User: What surface does this nanobody cover on its target, a serine/threonine protein kinase from Cystobacterineae, or possibly one domain of it?

Target: MRIIKRSLLCLCGALLLTTSFGCPATGAGRVALRPDGTPGPEECPEEALKAMRYLRLSVGDSALATLDVNQTDTSPITLYDGPVESMLDEDLGPLESPTRLYGRVWTGGSQVVIRYYAAHPPGGDKVPICAVARLAKGQLKKLPGSKPGMAILEFSVAGVYTVNEFR

Starting binder: QVQLVETGGGLVQPGGSLRLSCTASGFTVSTASMTWYRQAPGKQRELVAVIFGKTGNTNYTDSVRGRFTISRDNTKNMVYLQMNSLKPEDTAVYYCNVEKYDSWGQGTQVTVSS

Predicted starting complex, target first:
């Protein structure tokens, strides 16, 4: 038994690696889930807020997007927890179609949650953003047959809305 | 001010056809994606078809694919839903919607009954 890893005591100094046991969530999955399986609040990084202001991408700007670049022209579609690449089908403010959006999917709650963190316009640099997917004033509903980690959606398209924080 | 008005609903026998129209004002239909929804008695409103503003590309829910066609006439500022091979389960109030402006028409009733 490596109690020690334990020896975690030792090097907690600013250098930390303390974490041999409470290893901090480094990487994906840093957002804590609510009891209903949806992701909890998350701030939009200042870098993204600054980038969106420079681009004049305003909170509440919206556009329709294909949710999964690998499932175009299909309905219903299946999404899995984790990274997702969507594609704008129309301009989102100054972001021209077709701009690729990079985000994450959470399927554990009663509805699917998708948060976008970056956009990659054709011929340009990747830009940090904060946006969410929604449809018809609501969140994305799951069809029967969905399971934890996997959600079936009625439609392959949703609205993408620029936000200044994730609630 | 954005307004949407649906027309063309009615009573039709199974296997029949109807064409719904949505007249838009306050914006140009080619500048925003347009969507048809429907709501059957006792059910939640569901998406039926979308036409994207910039590209004109279309997509459909699986239950209507191959039977319904969404289209638009940019010169008349109208969006259409051609509904063929109608079934009793297509009975609903059909709504035109523009997501960008969170705007809806009042709906038009379609009843498919023998």

Advisor: It covers strands bearing the target's L64, V157 and Y161, plus loops carrying acidic D89, E90 and D91, along with L135, A136, K137, E154, F155 and S156. Numbering is sequential along each chain, rather than by an antibody scheme. All structures and outcomes here are computed, not measured, and real binding may differ.

User: What would you anticipate from mutating the binder's K to Y at position 100?

Advisor: A predicted decline. This CDR3 lysine only grazes the target's S62, yet with tyrosine the model cannot place the binder reliably. So light a contact does not explain the loss.

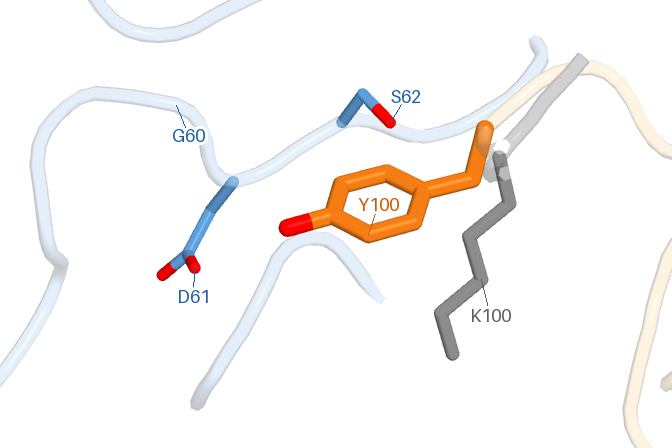
K to Y at position 100 near target G60, D61 and S62, with the old side chain gray, the new orange and target residues blue. Dashes in these pictures mark polar contacts in a single prediction; the description keeps to bonds found in a majority of the models.

User: Does F to L at position 52 make a stronger binder?

Advisor: No, it is predicted to be about equivalent. In CDR2, phenylalanine rests against the target's D89 and V157, while the smaller leucine keeps only D89. Binder D102 also stops packing against target K137. The starting design stays.

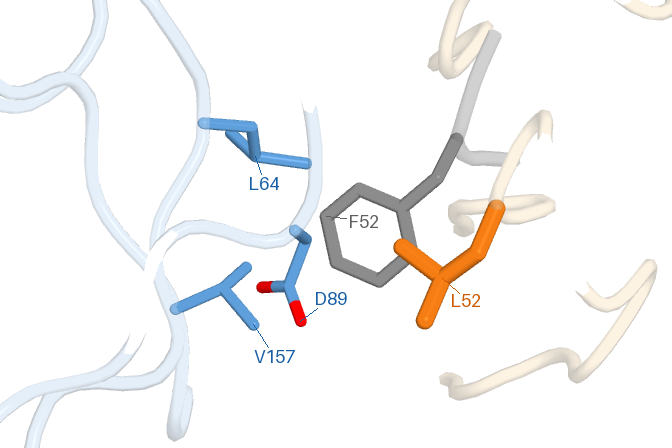
F to L at position 52, with target L64, D89 and V157.

User: How does N to Q at position 59 compare?

Advisor: It outperforms the start in predicted affinity and becomes the best design so far. Both amides at this CDR2 position lie against the target's F155 and hydrogen-bond to S156. Elsewhere, binder D62 gains a backbone hydrogen bond with target E154 and binder R65 bonds to target S75, though binder L47 leaves target L135. The longer side chain may let this edge settle more comfortably.

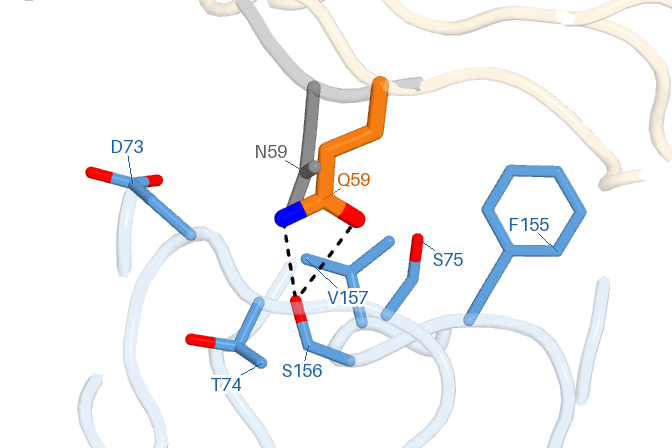
N to Q at position 59, with target S75, F155, S156 and V157.

User: What would you expect from V to E at position 50?

Advisor: A large drop in predicted binding. This CDR2 valine brushes the target's L64, and glutamate leaves no dependable binding arrangement. Burying a charge beside a hydrophobic surface is probably costly.

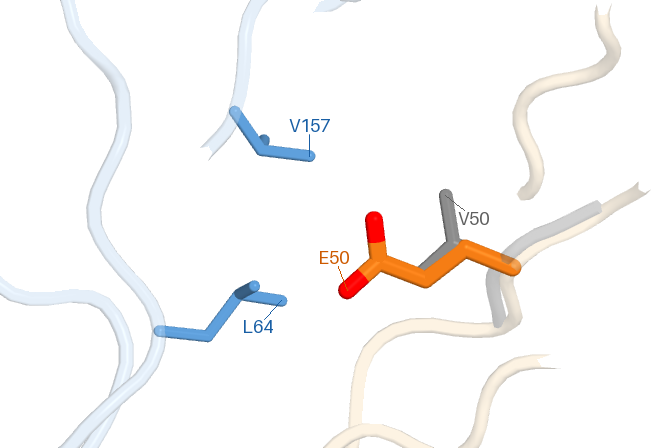
V to E at position 50, laid onto the earlier pose, with target L64 and V157.

User: Is the binder stronger with S to Y at position 33, E to L at position 99 and D to W at position 102?

Advisor: No, it is modelled as weaker, and it sits differently. In CDR1, Y33 contacts the target's L64 and V157 but lacks serine's hydrogen bonds to E90. In CDR3, L99 trades glutamate's contacts with target S62, L64, G159 and Y161 for L135 and V157, while W102 meets L135 instead of grazing S62. The new hydrophobic contacts apparently fail to compensate, but no single mutation can be blamed.

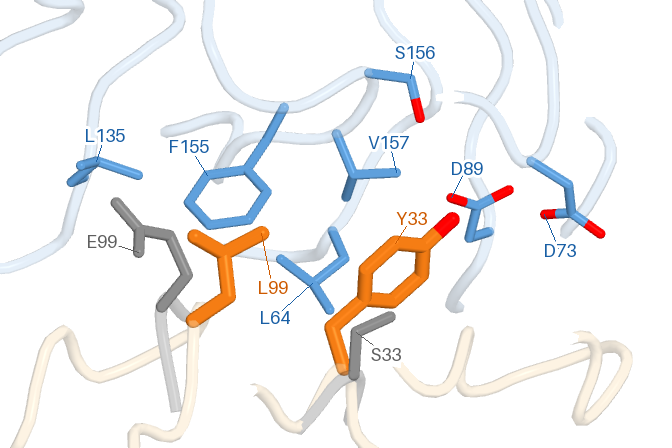
E to L at position 99 and S to Y at position 33, the old binder laid onto the new pose, with target L64, L135 and V157.

User: How does S to H at position 33 compare on its own?

Advisor: It falls short of the best design so far in predicted affinity. Histidine keeps the contact with target L64 and the backbone hydrogen bond with E90, and packs against D89 and E90. Serine's side-chain hydrogen bond to E90 disappears, however, and the ring may be too bulky here.

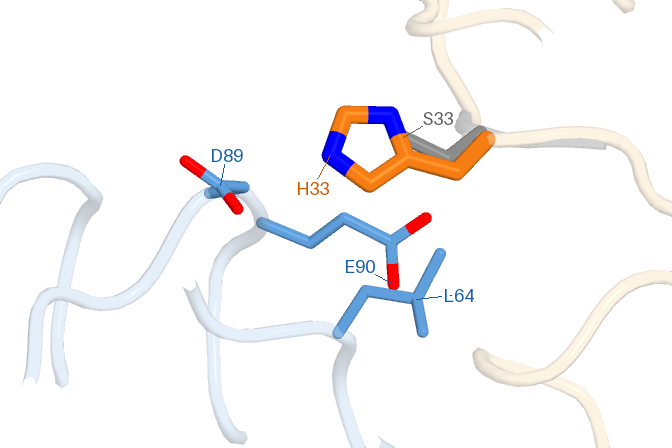
S to H at position 33, with target L64, D89 and E90.

User: What outcome would you anticipate for K to G at position 100?

Advisor: A steep predicted decline, with no trustworthy placement of the binder. In the best design so far, this lysine lies against the target's E90. Since tyrosine also fares poorly, a flexible, positive side chain may suit this acidic neighbourhood.

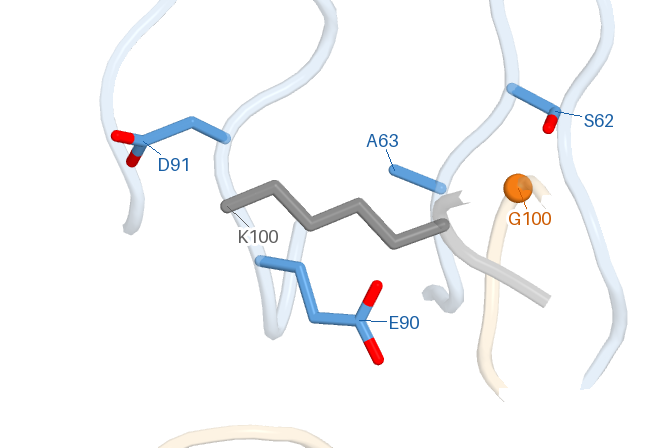
K to G at position 100, laid onto the earlier pose, with target S62, E90 and D91.

User: Does N to T at position 57 strengthen binding?

Advisor: No, the prediction is about the same, so asparagine stays. It hydrogen-bonds from CDR2 to the target's D73, whereas threonine makes no lasting contact. That bond seems dispensable.

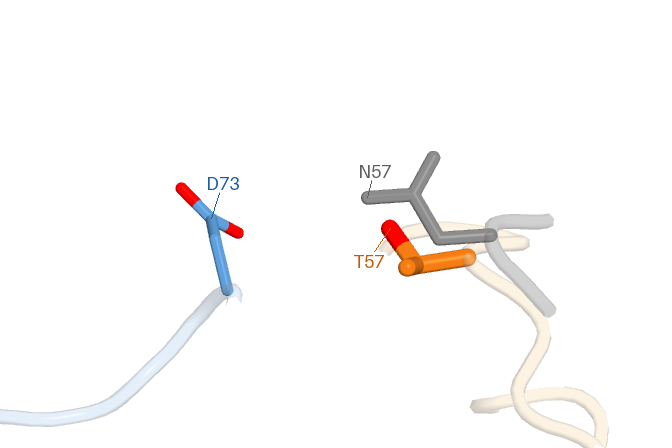
N to T at position 57, with target D73.

User: Where does D to I at position 102 stand?

Advisor: It closely matches the best design so far in predicted affinity and is not kept. Isoleucine packs against the target's S62, which aspartate only skims, and binder L47 regains target L135. The extra packing brings no evident benefit.

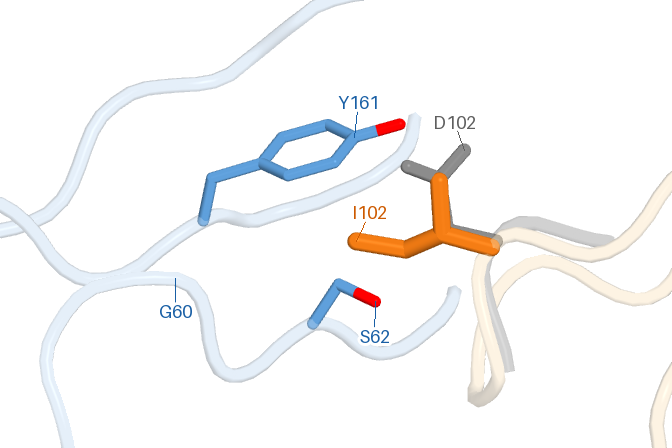
D to I at position 102, with target G60, S62 and Y161.

User: What would you expect from S to D at position 33, E to S at position 99 and K to L at position 100?

Advisor: Much weaker predicted binding, with no reliable arrangement. The original S33 and K100 both contact the target's E90, while E99 reaches S62, L64, G159 and Y161. Adding an acid and removing a positive charge near E90 could be unfavourable, but this step cannot separate the mutations.

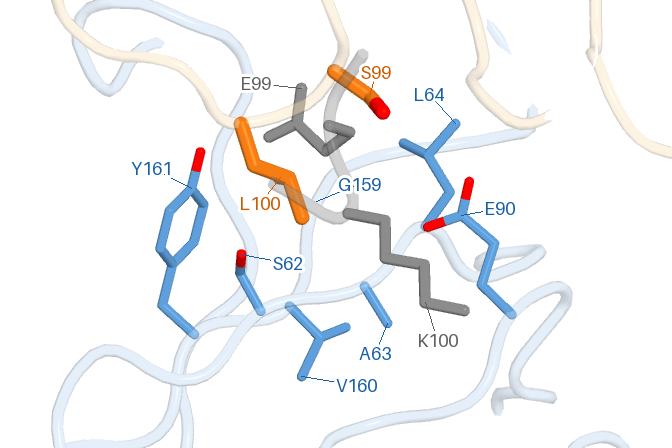
E to S at position 99 and K to L at position 100, with target S62, L64, E90 and Y161.

User: Is the variant with V to Y at position 50 stronger?

Advisor: No, it is predicted to be weaker, and its placement is uncertain. Valine only lightly touches the target's L64, but with both tyrosine and glutamate disfavoured, the position probably needs something compact and nonpolar.

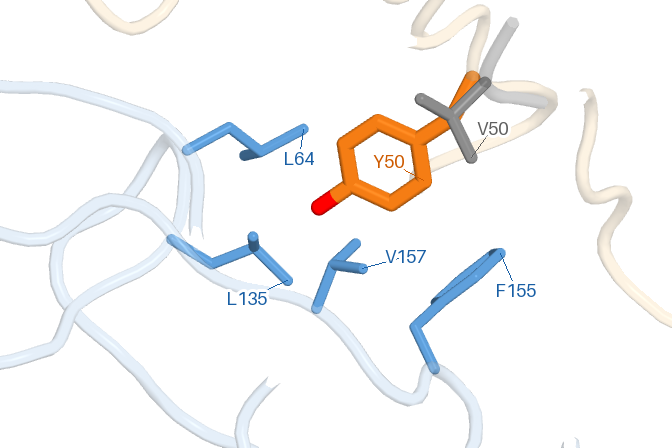
V to Y at position 50, with target L64, L135, F155 and V157.

User: How does F to L at position 52 compare now that the binder has Q59?

Advisor: It far outperforms the best design so far in predicted affinity and replaces it. Phenylalanine presses on the target's L64 and V157, whereas leucine just brushes these and D89. Binder R65 also loses its bond to target S75. These contacts do not explain the gain. The same mutation is neutral alongside N59, so its effect appears to depend on the surrounding binder.

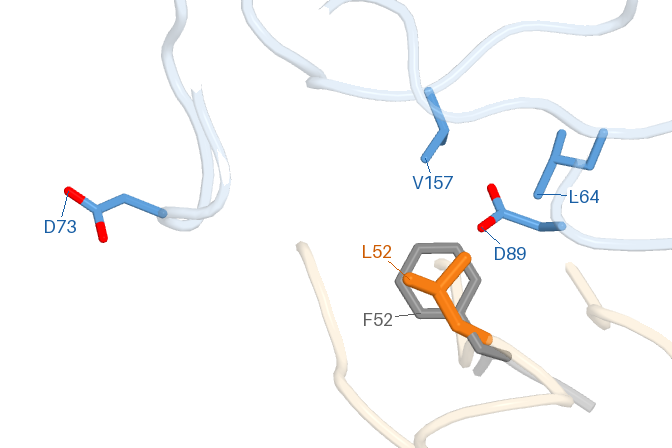
F to L at position 52, with target L64, D89 and V157.

User: What would you anticipate from E to I at position 99?

Advisor: A predicted improvement, which is carried forward. Isoleucine retains the backbone hydrogen bond with target S62 and the packing against A63, L64, G159 and Y161, giving up the hydrogen bond to Y161. This largely nonpolar patch plausibly prefers an uncharged partner. Meanwhile, binder S33 gains a hydrogen bond to target E90 and binder R45 meets the like-charged target K137, while binder K100 loses its contacts with target E90 and D91.

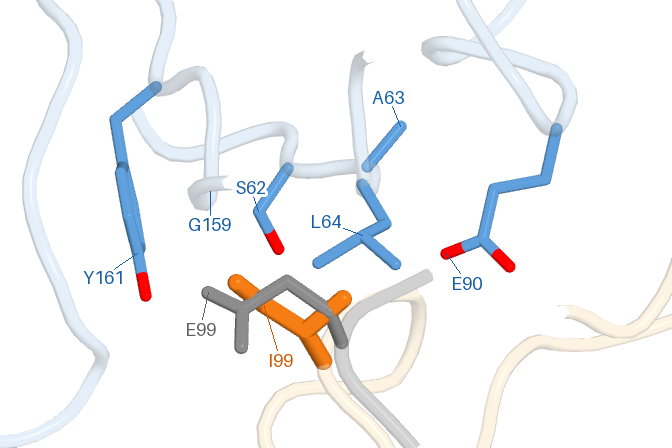
E to I at position 99, with target S62, A63, L64, G159 and Y161.

User: Does G to A at position 53 give a stronger binder?

Advisor: No, it is computed to be about equivalent and is not adopted. This CDR2 glycine has no persistent contact, and alanine's methyl only grazes the target's E90. A new hydrogen bond from binder K54 to target S97 brings no apparent advantage.

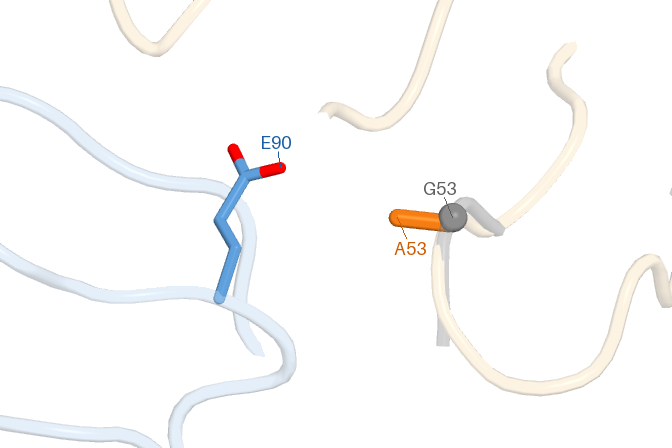
G to A at position 53, with target E90.

User: How does the combination of G to A at position 53, K to Y at position 54 and D to G at position 102 compare?

Advisor: It comes out ahead in predicted affinity and becomes the best design so far. A53 brushes the target's D89 and E90. Y54 skims D89, where lysine skims both D89 and S97, and G102 gives up a faint contact with S62. Binder Y37 gains packing against target K137, and binder K100 returns to target E90. Binder S33 loses its side-chain bond to E90, and the like-charge encounter between binder R45 and target K137 eases. Alanine alone is neutral, but the gain cannot be assigned to either other mutation.

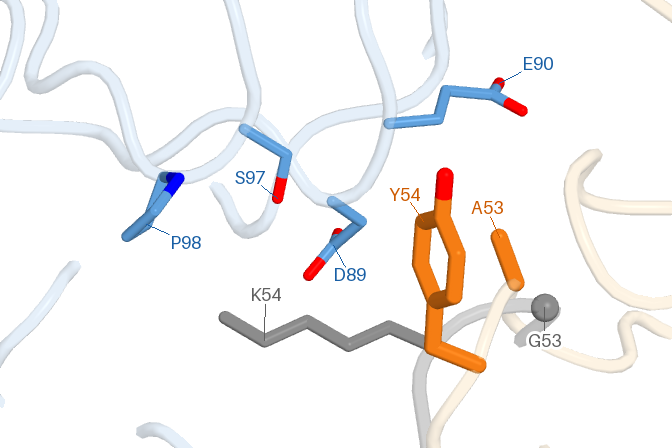
K to Y at position 54 and G to A at position 53, with target D89, E90, S97 and P98.

User: Which design is best overall, and what does this target want?

Advisor: The design carrying L52, A53, Y54, Q59, I99 and G102 is predicted to bind far better than the start, with a confidently modelled interface.

Its sequence: QVQLVETGGGLVQPGGSLRLSCTASGFTVSTASMTWYRQAPGKQRELVAVILAYTGNTQYTDSVRGRFTISRDNTKNMVYLQMNSLKPEDTAVYYCNVIKYGSWGQGTQVTVSS

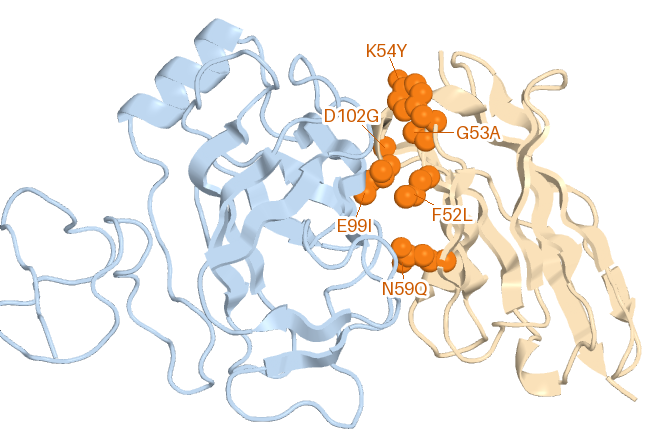
The final complex, with the target pale blue, the binder pale orange and side chains that differ from the start as orange spheres.

The predictions favour moderately sized hydrophobic side chains at the centre: binder V50 against target F155 and V157, L52 against L64 and D89, and I99 against A63, L64, G159 and Y161. Beside them, they favour glutamine at binder position 59, hydrogen-bonding to target S156, and a small serine at 33 and a lysine at 100 facing target E90.

The unchanged framework contributes too. Binder Y37 and W104 cover target A136 and K137, binder L47 lies on target L135 and F155, and binder T61 and D62 hydrogen-bond to target E154. Binder positions 57 and 102 appear more tolerant. The predictions argue against charge or bulk at 50, a large ring at 33, and replacing the lysine at 100.